Substitutions in a nanobody designed against a sulfurtransferase

The target was a sulfurtransferase from Gammaproteobacteria: MAVERDPDGYLMDPDDWNREMACLMASEWNNLTLTDEHFAIIEFMRSWFVEHQIVPDVRDVTKHLTETTDMTKKQAKQYLFELFPHGYMQQACQVAGMRRPRAWSVG

The starting nanobody, numbered sequentially along its chain, was: QVQLQESGGGLVQAGGSLRLSCAASGSISSMALMTWYRQAPGKQREWVATMFGGGSLDYASSVEGRFTLSRDNAKNTVYLQMNSLKPEDTAVYYCNLIQRLRSYWGQGTQVTVSS

Computed backbone of the complex, before any changes:
Amino acid sequence: MAVERDPDGYLMDPDDWNREMACLMASEWNNLTLTDEHFAIIEFMRSWFVEHQIVPDVRDVTKHLTETTDMTKKQAKQYLFELFPHGYMQQACQVAGMRRPRAWSVG
Amino acid sequence: QVQLQESGGGLVQAGGSLRLSCAASGSISSMALMTWYRQAPGKQREWVATMFGGGSLDYASSVEGRFTLSRDNAKNTVYLQMNSLKPEDTAVYYCNLIQRLRSYWGQGTQVTVSS
Repeated sequence: MAVERDPDGYLMDPDDWNREMACLMASEWNNLTLTDEHFAIIEFMRSWFVEHQIVPDVRDVTKHLTETTDMTKKQAKQYLFELFPHGYMQQACQVAGMRRPRAWSVG
Repeated sequence: QVQLQESGGGLVQAGGSLRLSCAASGSISSMALMTWYRQAPGKQREWVATMFGGGSLDYASSVEGRFTLSRDNAKNTVYLQMNSLKPEDTAVYYCNLIQRLRSYWGQGTQVTVSS
């Protein structure tokens, strides 16, 4: 079955997401190869969305990293940039299978 | 679950060199974050150096130019090459690995630099 995506490449239905789809979307971002580190972040984001019905912003993720690991806030920000260099909220949100966040009106 | 073991510490004269190793019991993810800390008796733990998964390296100003991080993926080991050692480098050195949002610590290795 064809998976519907908007013109910017976001999934139309978050329930169409799976790991294979995430890898396909990531490859469209300069051939980003998703690792287990990427998926740990992605799956945190998806669990957050299920629980709160809102896409986590970068501060929600960095807080999680500092609370569950020994990263400082500075280290957490750099860590996320190394994983998602083309824009955490745009790139990470897309490969995580989330719809475009309305609150930011980002492109 | 990953276990870490530091090694390579010892007693060395000022100006000497040591290479510390941090060996992991399993695969280290290519995007894992590896950090060295040190702690001298009666002092707070001090950040020394960090290797980010994307290849970025960051060093404390007190060790920059003297210490070098590297890794051997085949051995699941990260190294800290310590050159031009000074008595103030004396401490227990700890490695910290963060992968898949889990933090792992080694037990530490003693470095003693005599003047």

All structures and effects on binding here were computed from a model of the interface, and none was measured.

Changing methionine 31 to lysine and threonine 50 to leucine was predicted to hurt binding badly. Met31, in CDR1, had rested against the target's Thr35, Glu37, Glu82 and Leu83, while Thr50, in CDR2, had hydrogen-bonded to the target's Gln75. The mutant could not be placed reliably on the target. Leucine cannot make that side-chain hydrogen bond, and lysine may sit poorly beside the greasy Leu83, but either could have been responsible. The starting design remained the current lead.

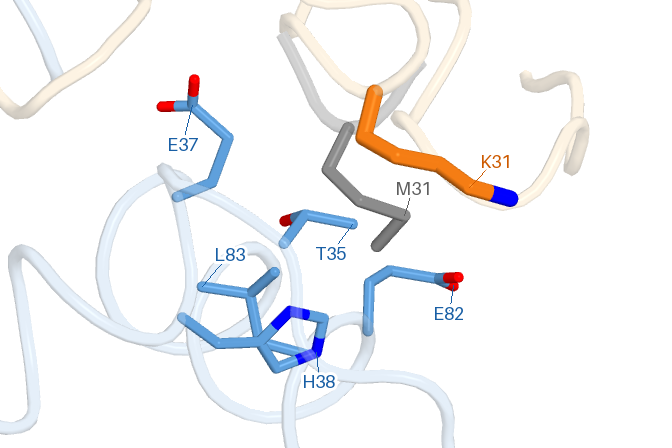
Methionine 31 to lysine near the target's Thr35, Glu37, His38, Glu82 and Leu83, with the old side chain gray, the new one orange and target residues blue. Throughout, dashed lines are the polar contacts of just the one model drawn; the text follows the consensus of the predictions, so the two can differ.

Grafting serine 29 to arginine and leucine 101 to glutamine onto the current lead greatly loosened its predicted grip. Ser29, in CDR1, had hydrogen-bonded to the target's Glu37, and Leu101, in CDR3, had leaned on the target's Ala40. Again no trustworthy complex emerged, and the pair was dropped. A polar amide seems a poor partner for alanine's methyl group, though the arginine may also have contributed.

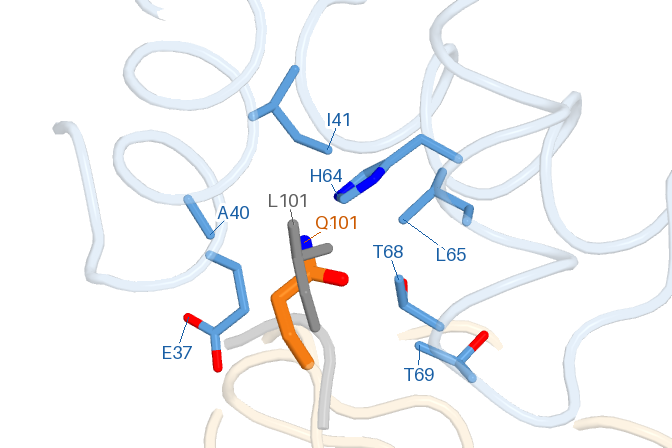
Leucine 101 to glutamine, with the target's Glu37, Ala40, Ile41, His64, Leu65, Thr68 and Thr69.

In the mutant with leucine 101 to arginine alone, predicted binding was sharply diminished. Its position on the target was uncertain, but this time a single substitution was enough. The likely reason is that the surface around the target's Ala40 favors a hydrophobic partner and offers little to repay burying a charge. Leucine stayed.

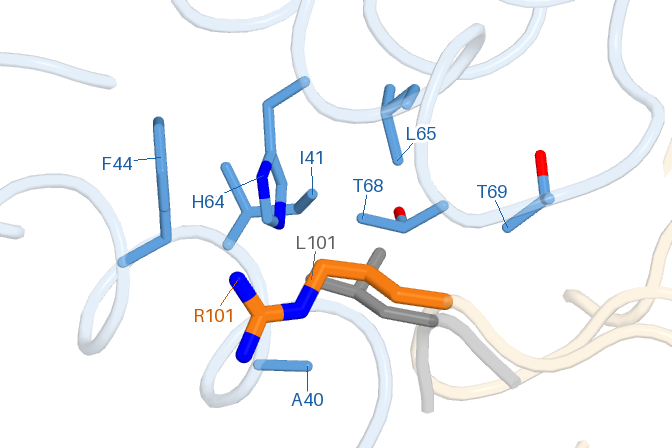
Leucine 101 to arginine, with the target's Ala40, Ile41, Phe44, His64, Leu65, Thr68 and Thr69.

The variant with serine 29 to glutamate and serine 103 to asparagine was about equal to the current lead in predicted binding. Glu29 gave up the hydrogen bond to the target's Glu37 and sat near the like-charged Asp36. In CDR3, Asn103 kept serine's hydrogen bond to the target's Asp70 and added some packing there, while the binder's Met31 reached the target's His38. Gains and losses may have cancelled, and neither substitution was kept.

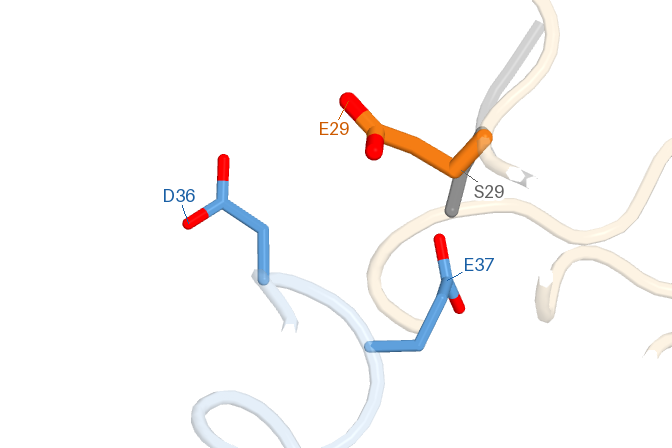
Serine 29 to glutamate, with the target's Asp36 and Glu37.

Introducing alanine 32 to threonine gave no real shift in predicted binding. Both side chains at this CDR1 position only grazed the target's Glu37, so the larger one apparently had little to work with. The binder's Met31 again picked up the target's His38, but the current lead stood.

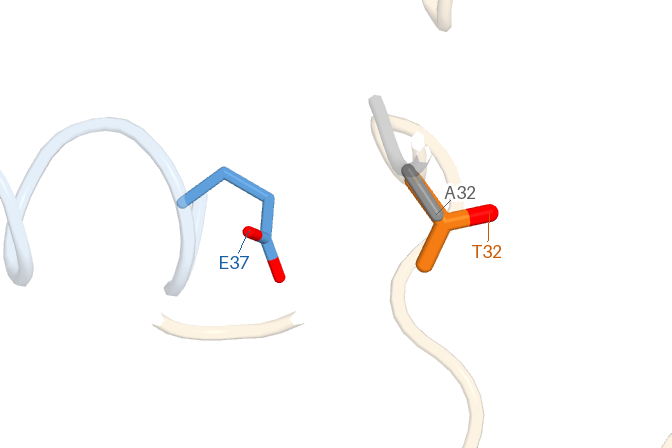
Alanine 32 to threonine, with the target's Glu37.

The binder bearing arginine 100 to asparagine and leucine 101 to valine was expected to stick less well than the current lead. Arg100, in CDR3, had formed a salt bridge with the target's Asp36 and a backbone hydrogen bond to Glu37. The mutant had no dependable pose and was discarded. Asparagine lacks the charge, and valine may be too short to fill leucine's place by the target's Ala40, but their effects could not be separated.

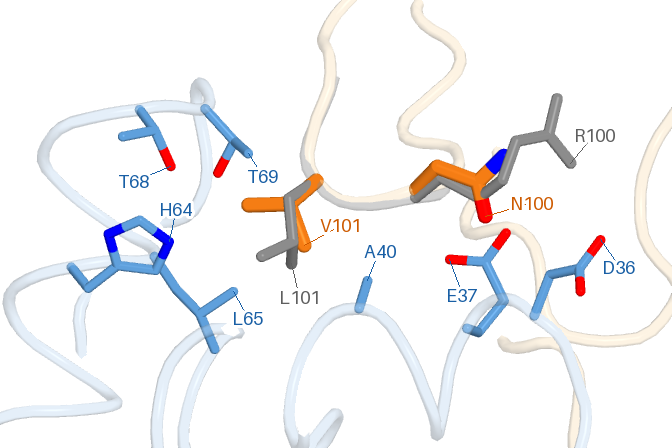
Arginine 100 to asparagine and leucine 101 to valine, with the target's Asp36, Glu37, Ala40, His64, Leu65, Thr68 and Thr69.

The methionine 31 to glutamine change hurt predicted binding. Gln31 still lay against the target's Thr35, Glu37 and Leu83, and even added a hydrogen bond to Thr35, but it lost touch with Glu82. Since the two side chains are similar in length, the result suggests that nonpolar packing mattered more here than an extra hydrogen bond. Methionine was retained.

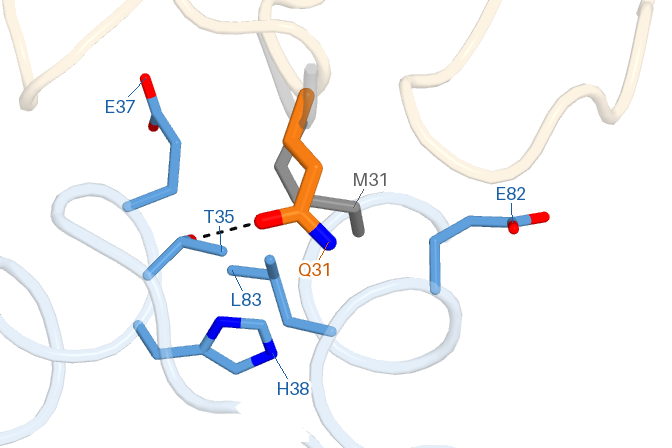
Methionine 31 to glutamine, with the target's Thr35, Glu37, His38, Glu82 and Leu83.

Grafting methionine 31 to tyrosine and serine 56 to tryptophan onto the current lead improved its modelled grip. Tyr31 kept the target's Glu37, Glu82 and Leu83 and traded Thr35 for His38. In CDR2, Trp56 replaced serine's hydrogen bond to the target's Glu82 with packing against Gln78. The binder's Arg100 also lost its salt bridge to Asp36. Broad aromatic faces on the target's helices plausibly outweighed the lost polar contacts, although neither ring could be credited alone. This mutant became the current lead.

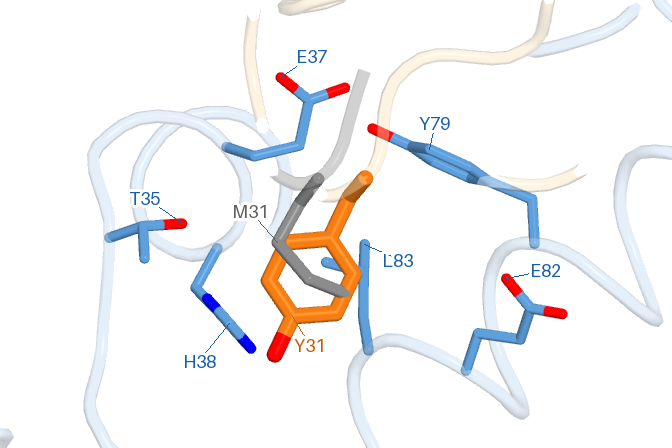
Methionine 31 to tyrosine, with the target's Thr35, Glu37, His38, Tyr79, Glu82 and Leu83.

With leucine 33 to tyrosine and glycine 55 to histidine, predicted binding was heavily diminished. Leu33, in CDR1, had nestled against the target's Met71 and Tyr79, whereas Gly55 had no lasting contact with the target. No convincing arrangement was found for the mutant. Tyrosine may have been too bulky for that space, or CDR2 may have needed glycine's flexibility. Both were left behind.

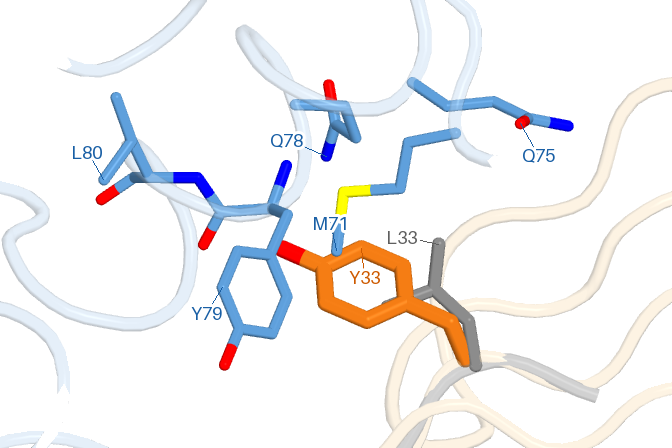
Leucine 33 to tyrosine, laid onto the earlier design's pose, with the target's Met71, Gln75, Gln78, Tyr79 and Leu80.

The variant with phenylalanine 52 to valine and glycine 53 to glutamate was a weaker predicted binder than the current lead. The CDR2 phenylalanine had stretched across the target's Gln75, Gln78 and Glu82, but valine reached only Glu82. Glu53 found no stable partner, and the binder's Gly54 lost its backbone hydrogen bond to Glu82. New contacts from Trp56 to the target's Lys74 and Gln75 evidently did not compensate, so the pair was set aside.

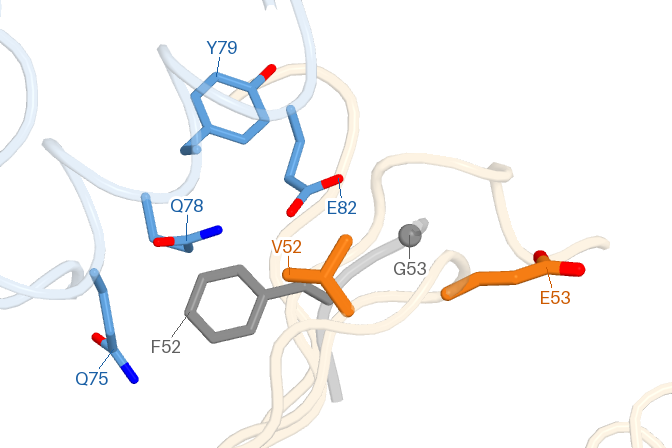
Phenylalanine 52 to valine and glycine 53 to glutamate, with the target's Gln75, Gln78, Tyr79 and Glu82.

Introducing glycine 54 to serine brought an improvement in predicted binding. Glycine had held the target's Glu82 through its backbone alone. Serine preserved that bond and added a side-chain hydrogen bond and some packing against the same glutamate. A small hydroxyl is a natural donor to a carboxylate, and it probably helped by reinforcing an existing contact without disturbing its neighbors. Ser54 joined Tyr31 and Trp56 in the current lead.

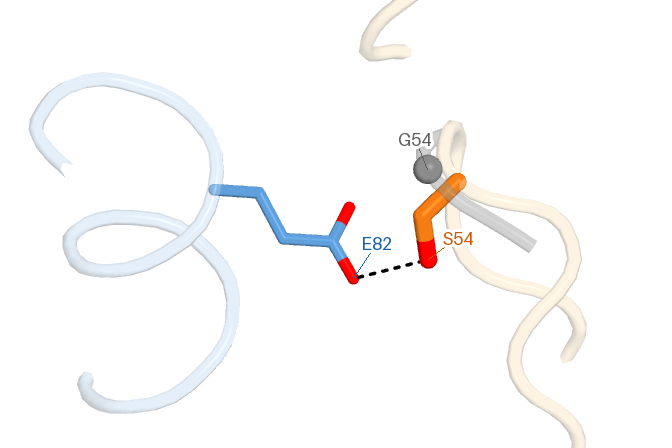
Glycine 54 to serine, with the target's Glu82.

The binder bearing serine 29 to asparagine and phenylalanine 52 to threonine stuck worse than the current lead in the prediction. Asn29 maintained the hydrogen bond to the target's Glu37. Thr52 gained one to the target's Glu82 but no longer covered Gln75 or Gln78, and the binder's Tyr31 slipped off Glu37. As with valine, the lost ring was the likeliest cause, though neither replacement was tested alone. The mutant was not kept.

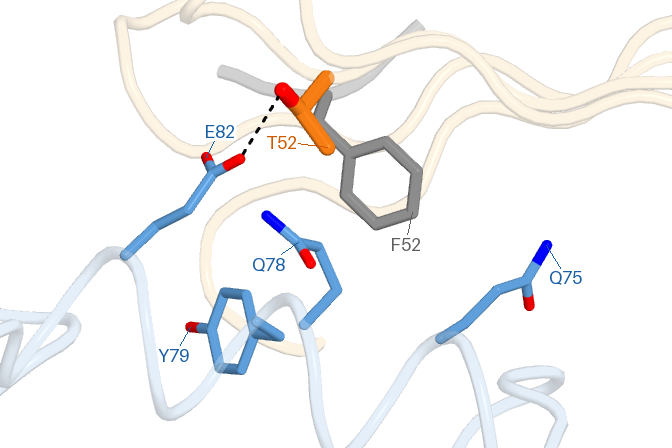
Phenylalanine 52 to threonine, with the target's Gln75, Gln78, Tyr79 and Glu82.

The arginine 100 to lysine change was neutral for predicted binding. Lysine retained the backbone hydrogen bond and packing at the target's Glu37 and also touched Asp36. With the original salt bridge already gone, arginine's particular head group seemed to matter little. It stayed in the current lead.

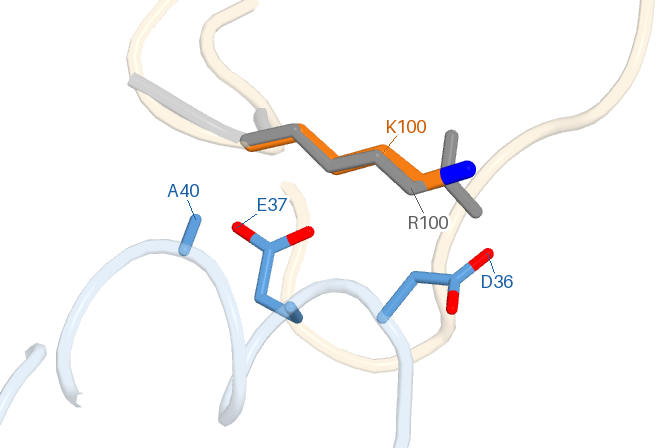
Arginine 100 to lysine, with the target's Asp36, Glu37 and Ala40.

Grafting arginine 100 to proline and serine 103 to arginine onto the current lead left its computed grip about the same. Pro100 sat against the target's Asp36 and Glu37, and the backbone hydrogen bond at this position went to Tyr79 instead of Glu37. Arg103 turned a hydrogen bond with the target's Asp70 into a salt bridge. However, the binder's Ile98 came away from Asp70 and Met71, and its Thr50 from Gln75. This looked like an even exchange, and neither substitution was carried forward.

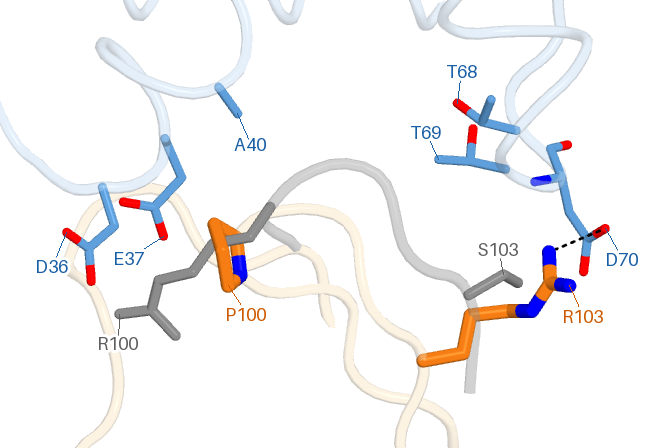
Arginine 100 to proline and serine 103 to arginine, with the target's Asp36, Glu37, Ala40, Thr68, Thr69 and Asp70.

In the mutant with serine 29 to aspartate and leucine 101 to tyrosine, predicted binding was preserved. Leucine had been touching the target's Ala40 and Leu65. Tyrosine extended this to His64, Thr68 and Thr69, with a hydrogen bond to His64. Meanwhile Asp29 put a negative charge beside the target's Glu37 in place of a hydrogen bond, and the binder's Arg100 lost its hold on that glutamate. The ring's gains may have been offset by these losses. The current lead was unchanged.

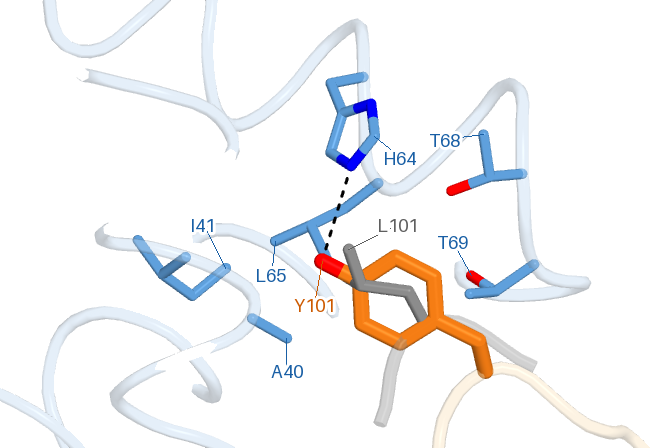
Leucine 101 to tyrosine, with the target's Ala40, Ile41, His64, Leu65, Thr68 and Thr69.

The variant with serine 29 to proline and tyrosine 31 to aspartate was predicted to bind more weakly than the current lead. Pro29 could not donate a hydrogen bond and only brushed the target's Glu37. Asp31 bonded to the target's Thr35, but it gave up His38 and Glu82 and brought its charge close to Glu37. This echoed the glutamine result, where a bond to Thr35 seemed a poor trade for packing. Both substitutions were dropped.

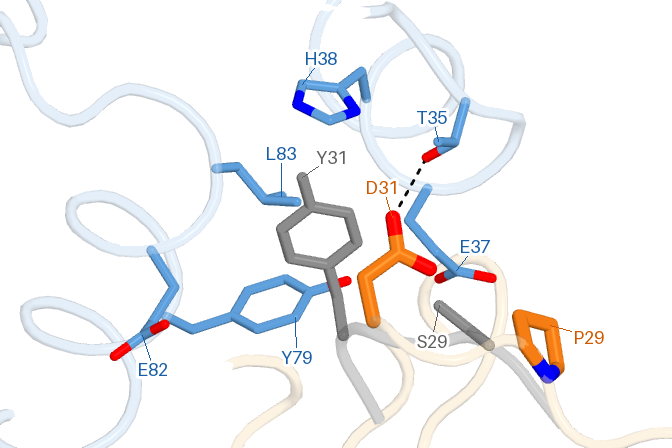
Serine 29 to proline and tyrosine 31 to aspartate, with the target's Thr35, Glu37, His38, Tyr79, Glu82 and Leu83.

Introducing phenylalanine 52 to tyrosine and leucine 101 to lysine produced a steep decline in predicted binding. The modelled complex was too uncertain to read contacts from. Given the earlier result with arginine, a positive charge by the target's Ala40 and Leu65 was the main suspect, though the added hydroxyl at position 52 could not be cleared. The current lead stood.

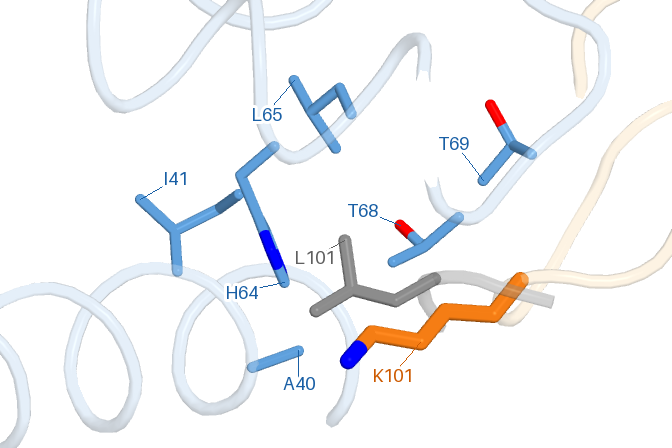
Leucine 101 to lysine, with the target's Ala40, Ile41, His64, Leu65, Thr68 and Thr69.

The binder bearing leucine 33 to valine and isoleucine 98 to tyrosine was expected to stick better than the current lead. Val33 withdrew from the target's Met71 and Gln75 but kept Tyr79. In CDR3, Tyr98 covered the target's Thr69 and Met71, as isoleucine had, without touching Asp70. Elsewhere, the binder's Tyr31 gained contact with Thr35, its Phe52 with Tyr79 and its Trp56 with Lys74, while its Thr50 lost the bond to Gln75. The smaller valine may have made room for the ring near Met71, but the contacts alone did not settle why the pair helped. Both were kept.

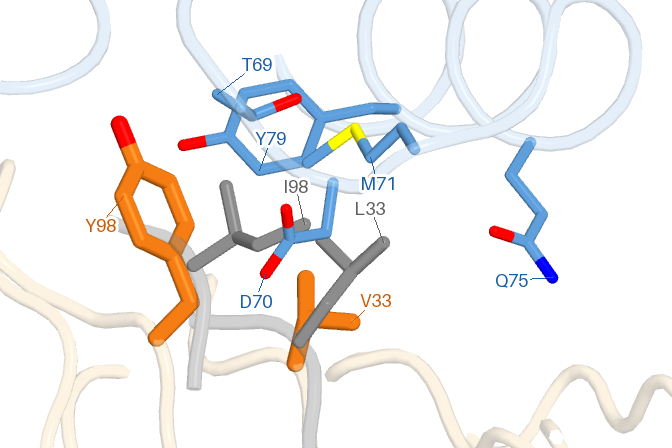
Leucine 33 to valine and isoleucine 98 to tyrosine, with the target's Thr69, Asp70, Met71, Gln75 and Tyr79.

That mutant was the best overall, with a confidently modelled interface and far better predicted binding than the start. It carried Tyr31, Val33, Ser54, Trp56 and Tyr98: QVQLQESGGGLVQAGGSLRLSCAASGSISSYAVMTWYRQAPGKQREWVATMFGSGWLDYASSVEGRFTLSRDNAKNTVYLQMNSLKPEDTAVYYCNLYQRLRSYWGQGTQVTVSS

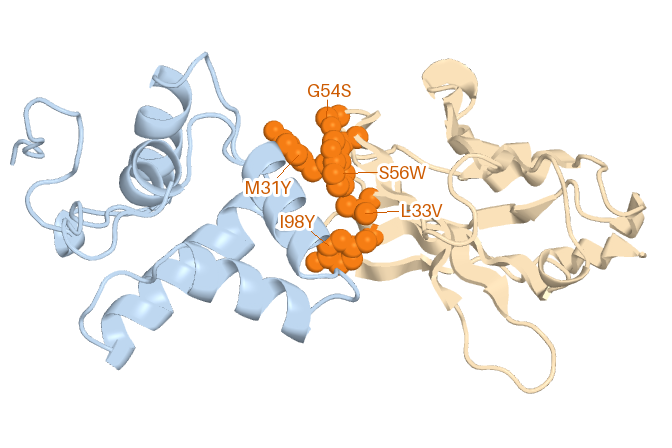
The final complex, with the target pale blue, the binder pale orange and side chains that differ from the start as orange spheres.

For this target, the predictions favor broad aromatic packing backed by a few well-placed polar bonds. The binder's Tyr31 covered the target's Thr35, Glu37, His38, Glu82 and Leu83. Phe52 and Trp56 lay along the target helix spanning Lys74 to Glu82, and Tyr98 met the loop at Thr69 and Met71, paired with a compact Val33 against Tyr79. Position 101 suited leucine, and apparently tolerated tyrosine, beside the target's Ala40. Among polar contacts, the best-supported gain was the binder's Ser54 donating to Glu82. Its Ser29 and the backbone at position 100 held Glu37, and its unchanged Asp58 paired with Lys74 and Gln75.

The predictions argue against a positive charge at binder position 101 and against swapping packing for a polar side chain at 31. Less firmly, since they came only in pairs, they disfavor small side chains at 52 and a bulky ring at 33. Although the target surface is rich in acidic residues, none of the added positive charges gave a mutant with better predicted binding.